The target is a ParE-like toxin domain-containing protein from a Dehalococcoidia bacterium, possibly a single domain of the full protein: MKSRTEARFWRAVDRLTPEVRRRAGIAFRQFSEDPSTRSLEFKKVGEPSLCSVRVTDAVRALGYLEGDTITWFWIGLHDEYIRRIRTS

The starting binder is a nanobody of 114 residues: QVQLVESGGGLVQAEGSLRLSCLVSGDTFDFGDLGWYRQAPGKQREFVARIDFGGFTYYADSVRGRFTISKDNSKKTLYLQMGSLQPEDTAVYYCRLRGSGDYWGQGTQVTVSS

Folding the sequences together gives this model.
Amino acid sequence: MKSRTEARFWRAVDRLTPEVRRRAGIAFRQFSEDPSTRSLEFKKVGEPSLCSVRVTDAVRALGYLEGDTITWFWIGLHDEYIRRIRTS
Amino acid sequence: QVQLVESGGGLVQAEGSLRLSCLVSGDTFDFGDLGWYRQAPGKQREFVARIDFGGFTYYADSVRGRFTISKDNSKKTLYLQMGSLQPEDTAVYYCRLRGSGDYWGQGTQVTVSS
């Protein structure tokens, strides 16, 4: 599983606290090693292939999966995550 | 503390080449986005190129095909190979690291004469 990142993903990272950024680093390292790691809760959550991973209880990341590559475009709080997956 | 130091700038004639380097010191090279930005006199700073933690590269349209971004994780160094340089490429070039924080270098001057 390969990861790409959009510029807007990094703008979303810029808005996170230092602790949440540290937790994101751990989560994405785990994802690169094994996407099936249980704590990541990696799953499809919308169309056409909107996927999510868990960074913390309160923080999720979103990407689109195409082939063996996921393109991460957003990371943020659970309330905004729920709105985004509802509209996909 | 994370610090970024650019080098490799200078004066070059049009159609020439330069390679910029950015040495990253401190504890951060694992998760993040490394990039080059530039600011010409009287203009706002603009995106040039970036390389993400997945190793994918991205370029502004104005430099695509002429510039190549790369990194060497063992040397903690980000590179920008600039070819086919034109006078409009004249600017101060900055490296940037985003991830555990948002860090900028002090910049290196590139001047392209006609």
């Amino acid at each position: 599983m390969k990861s790409r990142t959009e510029a807007r993903f990094w703008r979303a990272v810029d808005r996170l606290t230092p602790e949440v950024r540290r937790r994101a680093g751990i989560a994405f390292r785990q994802f690169s090693e094994d996407p099936s790691t249980r704590s990541l809760e990696f799953k499809k959550v919308g169309e056409p292939s909107l996927c999510s991973v868990r960074v913390t209880d309160a923080v999720r990341a979103l990407g689109y999966l195409e082939g063996d590559t996921i393109t991460w475009f957003w990371i943020g709080l659970h309330d905004e995550y729920i709105r985004r997956i509802r509209t996909s | 503390q994370v610090q970024l130091v650019e080098s490799g700038g200078g004066l070059v004639q049009a159609e020439g080449s330069l390679r910029l380097s950015c040495l990253v010191s401190g504890d951060t090279f694992d998760f993040g986005d490394l990039g080059w930005y530039r600011q010409a006199p009287g203009k706002q700073r603009e995106f040039v190129a970036r390389i993400d933690f997945g190793g994918f590269t991205y370029y502004a349209d104005s430099v695509r095909g002429r510039f190549t971004i790369s990194k060497d994780n063992s040397k903690k160094t980000l590179y920008l190979q600039m070819g086919s340089l034109q006078p409009e490429d004249t600017a101060v070039y900055y490296c940037r690291l985003r991830g555990s924080g948002d860090y900028w270098g002090q910049g290196t001057q590139v001047t392209v004469s006609s």

The site has two parts. One is a helical face of the target that includes Trp10, Asp14, Arg21, Phe28 and Arg29, and is met mainly by the nanobody's CDR1 and CDR3 loops. The other is the target's strand from Lys2 to Thr5, with Thr69 nearby, and is met by CDR2.

All structures and effects here are computed, with none measured in an experiment. Each design makes one edit to the reference, which is the best binder so far. Numbering runs sequentially along each chain and follows no antibody scheme.

What does p.Arg50Ser do in CDR2? The binder's Arg50 hydrogen bonds to both the backbone and the side chain of target Thr5.

Result: Predicted affinity is far lower. Ser50 makes no steady contact, and binder Asp33 loses its hydrogen bond to target Trp10. Serine probably lacks the reach and bonding geometry of arginine.

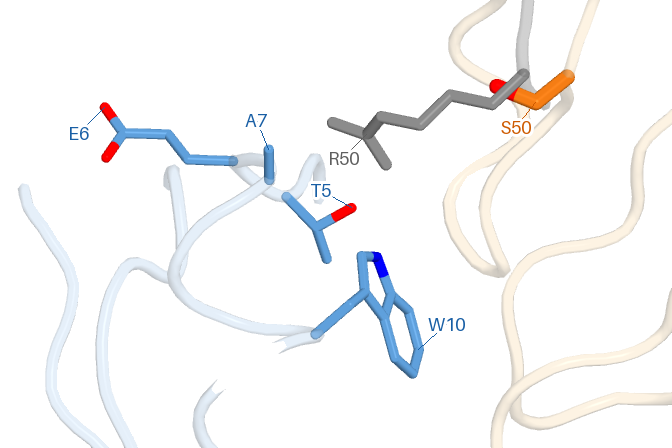
The p.Arg50Ser edit near target Thr5 and Trp10, with the old side chain in gray, the new one in orange and target residues in blue. Dashes in these pictures mark polar contacts in a single prediction; the discussion ignores those that don't recur across predictions.

How does a charge reversal in CDR3, p.Asp102Lys, fare? The binder's Asp102 sits close to another negative charge, target Asp14.

Result: The design scores below the reference. Lys102 only grazes Asp14 and forms no salt bridge, while binder Arg50 loses its bond to the side chain of target Thr5. An opposite charge may offer little unless it is placed to pair.

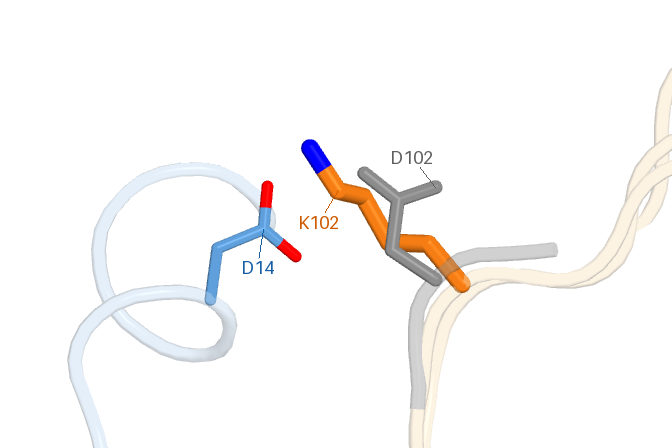
The p.Asp102Lys edit beside target Asp14.

What happens when p.Asp33Glu lengthens a CDR1 side chain by one carbon? The binder's Asp33 rests against target Trp10 and hydrogen bonds to it.

Result: The edit is predicted to destabilize the complex strongly. Glu33 keeps both interactions, so the contacts leave the drop unexplained.

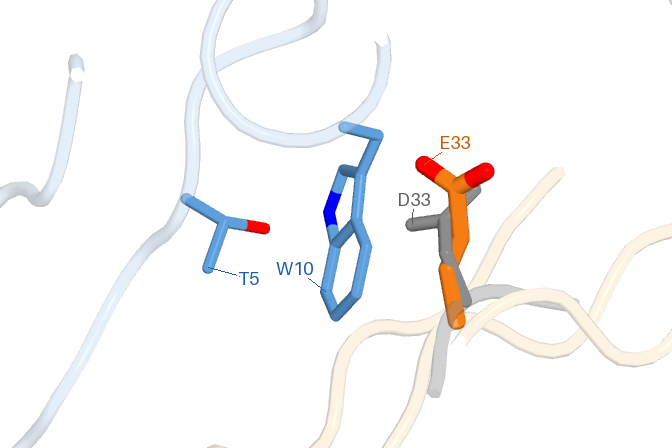
The p.Asp33Glu edit with target Thr5 and Trp10.

How does p.Tyr58Trp, an exchange of aromatic rings in CDR2, affect the interface? The binder's Tyr58 hydrogen bonds to the backbone of target Thr5.

Result: Predicted affinity is higher, and this design becomes the reference. Trp58 lies against target Arg4 and Thr5, while binder Phe31 gains contact with target Phe9 and binder Phe56 with target Thr69. The added packing seems to outweigh the lost hydrogen bonds: that of Tyr58, that of Asp33 to Trp10, and that of Arg50 to the Thr5 side chain.

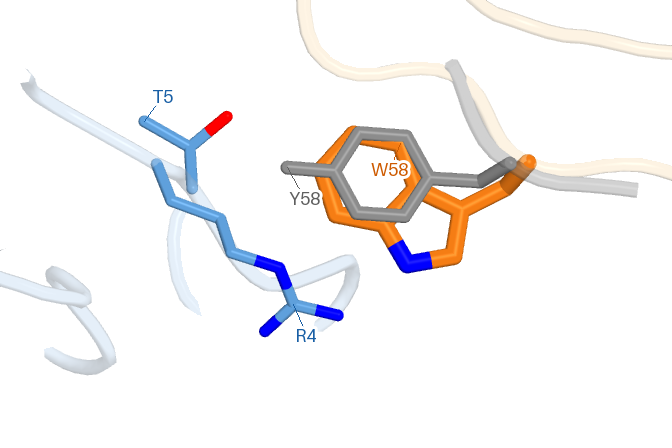
The p.Tyr58Trp edit beside target Arg4 and Thr5.

What about a positive charge at the same position, p.Trp58Arg? In the reference, the binder's Trp58 covers target Arg4 and Thr5.

Result: This design scores far below the reference, so tryptophan stays. Arg58 gives up the packing and puts its charge close to target Arg4. Repulsion and the missing ring probably both contribute.

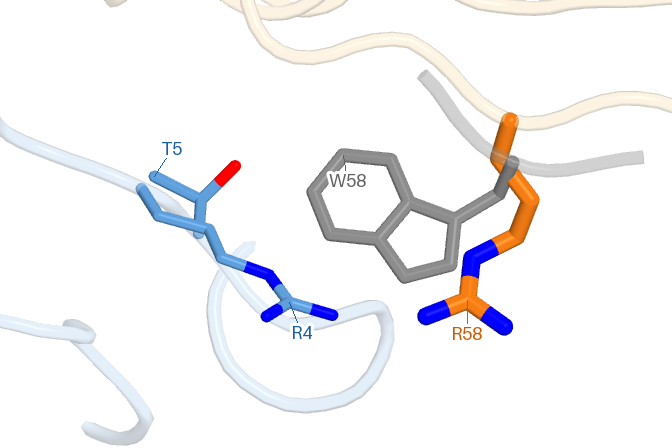
The p.Trp58Arg edit beside target Arg4 and Thr5.

Does p.Asp33Thr suit CDR1? The binder's Asp33 now leans on target Trp10 without a hydrogen bond.

Result: Predicted affinity falls sharply. The nanobody adopts a different pose, with Thr33 hydrogen bonding to target Arg29. Since glutamate also fares poorly, this position may need both the length and the charge of aspartate.

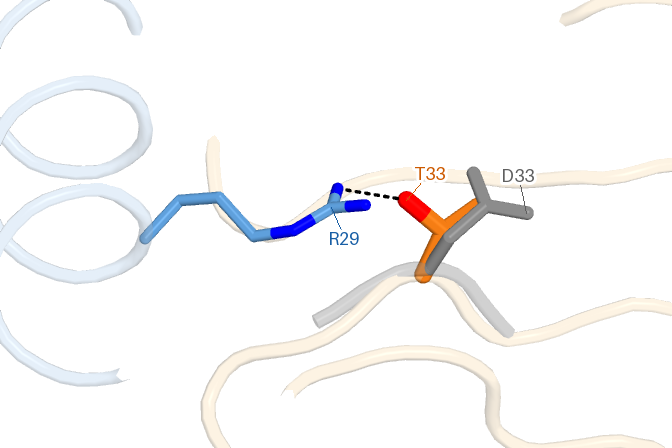
The p.Asp33Thr edit near target Arg29, with the old binder laid onto the new pose.

What follows from adding a branched side chain to CDR3 with p.Gly101Ile? The binder's Gly101 only brushes target Arg21.

Result: The complex is predicted to be much less stable. Ile101 finds no lasting contact and the pose shifts, loosening the hold of binder Arg50, Phe56 and Trp58 on the target strand. The loop may need glycine's small size or backbone freedom.

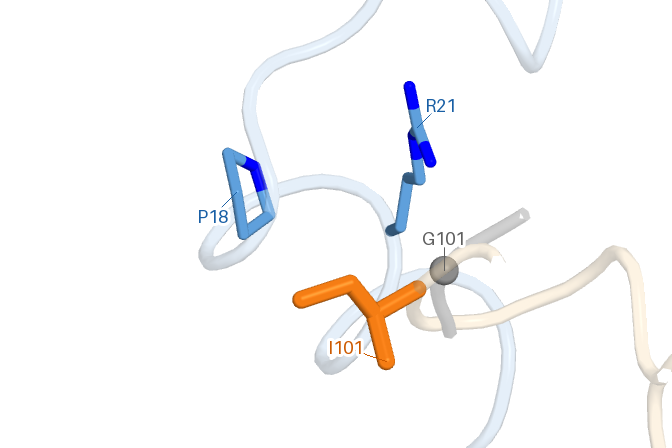
The p.Gly101Ile edit near target Pro18 and Arg21.

And its neighbor, with p.Ser100Lys? In this reference, the binder's Ser100 makes only faint contact with target Arg21.

Result: The design lands far below the reference. The nanobody docks differently, with Lys100 lying against target Ser32 and hydrogen bonding to its backbone. A long, positive side chain may be unwelcome beside Arg21 in the original pose.

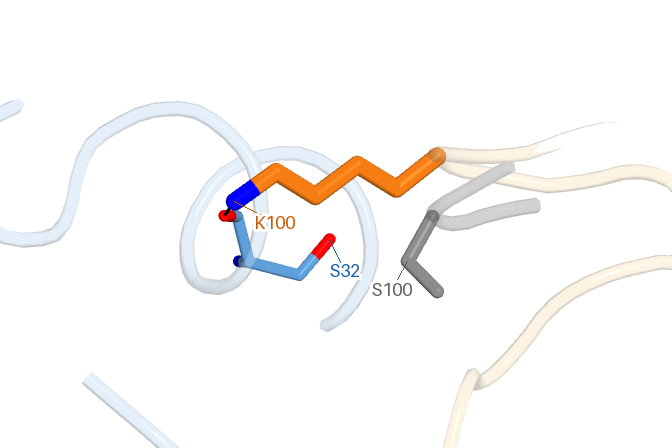
The p.Ser100Lys edit near target Ser32, with the old binder laid onto the new pose.

How does p.Phe56Leu, aromatic to aliphatic, play out in CDR2? The binder's Phe56 spreads across target Lys2, Ser3, Arg4 and Thr69.

Result: Predicted affinity is much lower. The pose changes, leaving Leu56 in marginal contact with target Arg22. Hydrophobicity alone seems insufficient where a flat ring can lie along the strand.

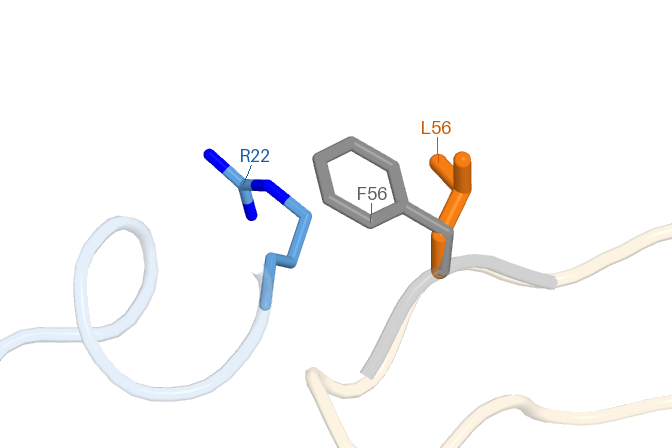
The p.Phe56Leu edit near target Arg22, with the old binder laid onto the new pose.

What is the effect of p.Asp52Ser, also in CDR2? The binder's Asp52 nestles against target Thr5 and hydrogen bonds to its backbone and side chain.

Result: A large destabilization is predicted. Ser52 bonds to the backbone of target Ser3 instead, and binder Arg50 and Trp58 also let go of Thr5. Binder Asp33 gains bonds to target Thr5 and Trp10, but these apparently cannot replace the network around the Asp52 carboxylate.

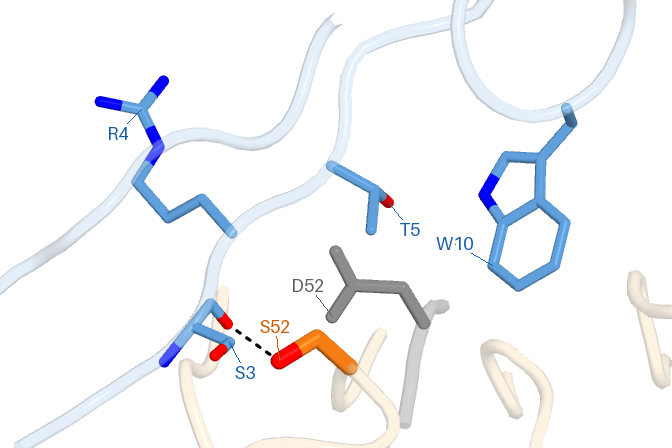
The p.Asp52Ser edit with target Ser3, Arg4, Thr5 and Trp10.

How does p.Arg50Lys, which keeps the positive charge, compare? The binder's Arg50 now has its hydrogen bond to the backbone of target Thr5.

Result: It scores far below the reference. The prediction settles on no reliable pose, so the contacts of Lys50 cannot be read. Charge alone seems inadequate, perhaps because lysine lacks arginine's flat array of hydrogen bond donors.

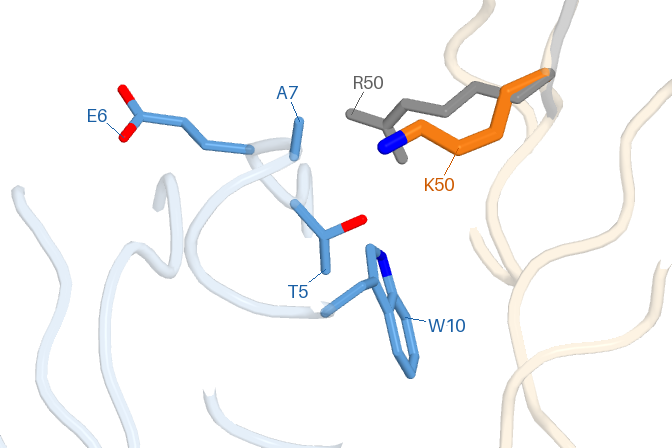
The p.Arg50Lys edit near target Thr5 and Trp10, with the variant laid onto the earlier design's pose.

What does a flexible, hydrophobic side chain do in CDR1, with p.Gly32Met? The binder's Gly32 just grazes target Trp10.

Result: The edit is predicted to stabilize the complex and is carried forward in the new reference. Met32 also touches Trp10 only lightly, but the backbone of binder Ser100 regains a hydrogen bond to target Arg21 that the starting design has. The benefit may be indirect, through the way the loops settle.

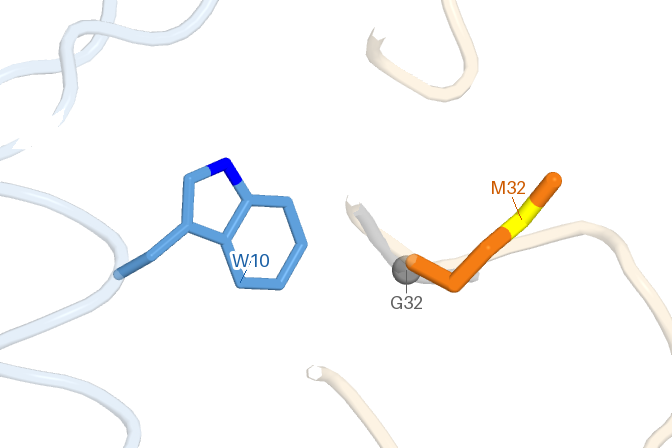
The p.Gly32Met edit beside target Trp10.

What about a polar side chain in CDR2, p.Phe56Gln? The binder's Phe56 still spans target Lys2, Ser3, Arg4 and Thr69.

Result: Predicted affinity drops steeply. Gln56 keeps only Arg4, the pose shifts, and binder Ser100 loses its bond to target Arg21. As with leucine, the likely problem is the absence of a broad ring.

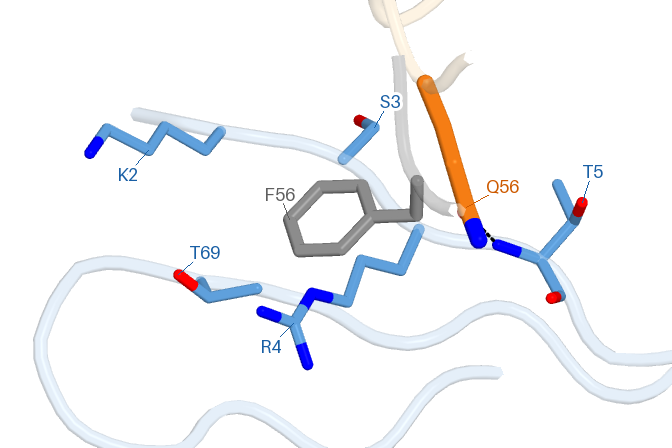
The p.Phe56Gln edit with target Lys2, Ser3, Arg4, Thr5 and Thr69.

How does the helical face respond to p.Phe31Leu? The binder's Phe31, in CDR1, sits among target Phe9, Trp10, Ala24, Gly25 and Phe28.

Result: The design scores well below the reference, by a large margin. Leu31 keeps all of these neighbors except Phe9. The smaller side chain probably fills this hydrophobic patch less completely, and it offers no ring to the target's aromatic residues.

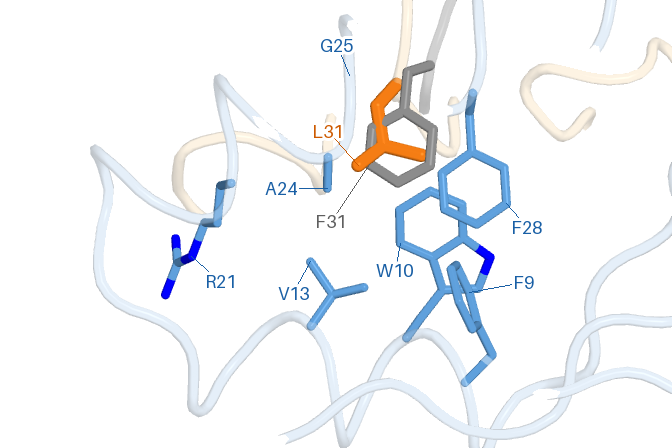
The p.Phe31Leu edit among target Phe9, Trp10, Ala24, Gly25 and Phe28.

What comes of a nonpolar replacement in CDR2, p.Asp52Val? The binder's Asp52 holds target Thr5 through packing and hydrogen bonds.

Result: The complex is predicted to be far less stable. In a different pose, Val52 rests on target Trp10. Valine's side chain cannot hydrogen bond, and together with the serine result this suggests that Thr5 is best met by a carboxylate.

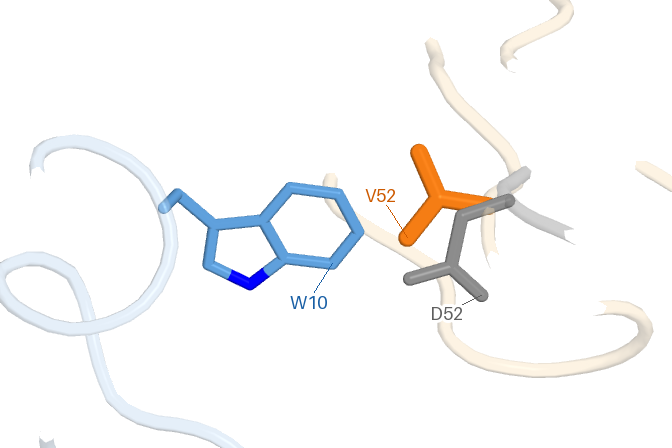
The p.Asp52Val edit near target Trp10, with the old binder laid onto the new pose.

How does p.Gly99Asp, a negative charge in CDR3, turn out? The binder's Gly99 lightly touches target Trp10, Val13 and Arg21.

Result: Predicted affinity is far lower. Asp99 skims Val13 and Arg21 without forming a salt bridge. Binder Asp33 and Trp58 gain contacts with target Trp10 and Glu6 respectively, so the contacts do not account for the loss. There may be little room here for a charged side chain.

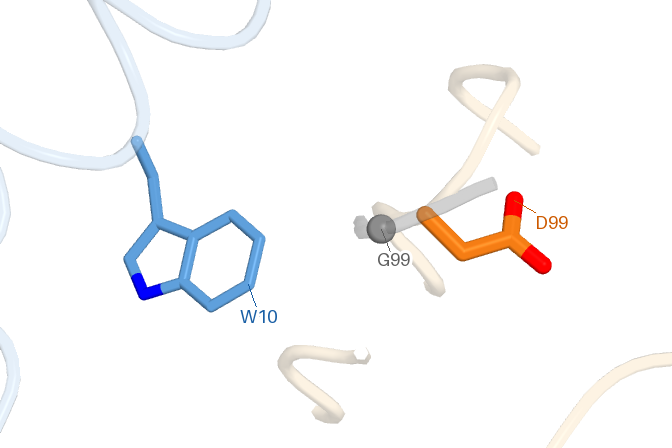
The p.Gly99Asp edit beside target Trp10.

What does an aromatic ring do in CDR2 with p.Arg50Tyr? The binder's Arg50 is hydrogen bonded to the backbone of target Thr5.

Result: The design falls far below the reference, and no trustworthy pose emerges. With serine and lysine also scoring poorly, the position appears to depend on arginine's combination of length, charge and bonding geometry.

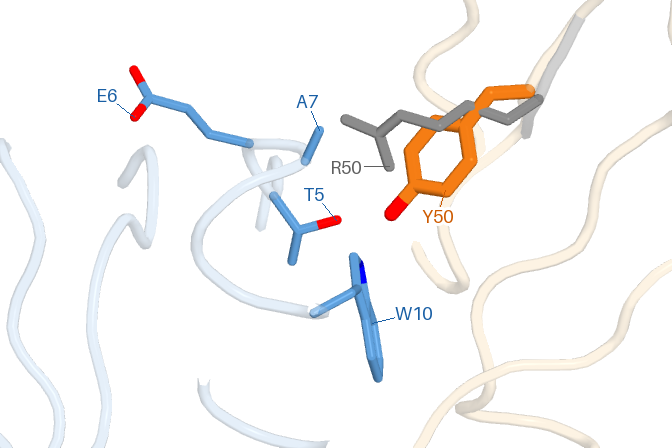
The p.Arg50Tyr edit near target Thr5 and Trp10, with the variant laid onto the earlier design's pose.

What happens when p.Asp30Asn keeps the shape of a CDR1 side chain but removes its charge? The binder's Asp30 lies against target Arg29 and forms a salt bridge with it.

Result: Predicted affinity is lower. Asn30 hardly contacts Arg29, and binder Ser100 loses its bond to target Arg21. The charge is probably what holds the pair together.

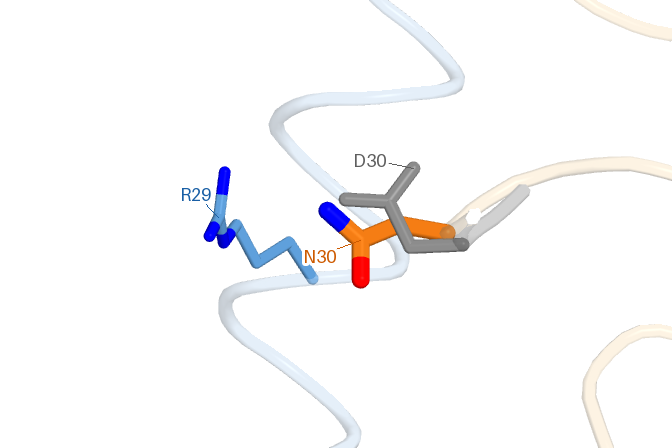
The p.Asp30Asn edit beside target Arg29.

The best design overall carries p.Tyr58Trp and p.Gly32Met. It scores far above the starting nanobody, and its interface is predicted with confidence: QVQLVESGGGLVQAEGSLRLSCLVSGDTFDFMDLGWYRQAPGKQREFVARIDFGGFTWYADSVRGRFTISKDNSKKTLYLQMGSLQPEDTAVYYCRLRGSGDYWGQGTQVTVSS

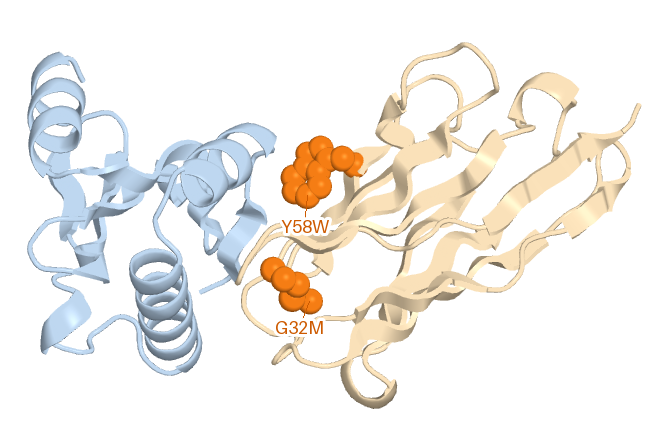
The final complex, with the target in pale blue, the binder in pale orange and the side chains changed by p.Tyr58Trp and p.Gly32Met as orange spheres.

So what does this target want from a binder? Along its strand, the predictions favor precise hydrogen bonding flanked by aromatic rings. Binder Arg50 and Asp52 hold target Thr5, Phe56 covers the stretch from Lys2 to Arg4, and tryptophan is the best residue tried at binder position 58.

On the helical face, they favor binder Phe31 in the hydrophobic patch around target Trp10 and Phe28, aspartate at position 33 beside Trp10, and a negative charge at position 30 for target Arg29. Methionine is preferred to glycine at position 32, despite little direct contact. Binder Phe53 also packs against target Ser3, Thr5 and Trp10, and binder Arg98 pairs with target Asp14, though neither is tested by an edit.

The predictions argue against giving up the rings at binder positions 31, 56 and 58, placing a positive charge beside target Arg4, or enlarging the small CDR3 residues from Gly99 to Ser100 and Gly101. They also warn against seemingly safe edits: lysine for Arg50, glutamate for Asp33 and even the removal of a like-charge pairing with lysine at position 102 all lower predicted affinity.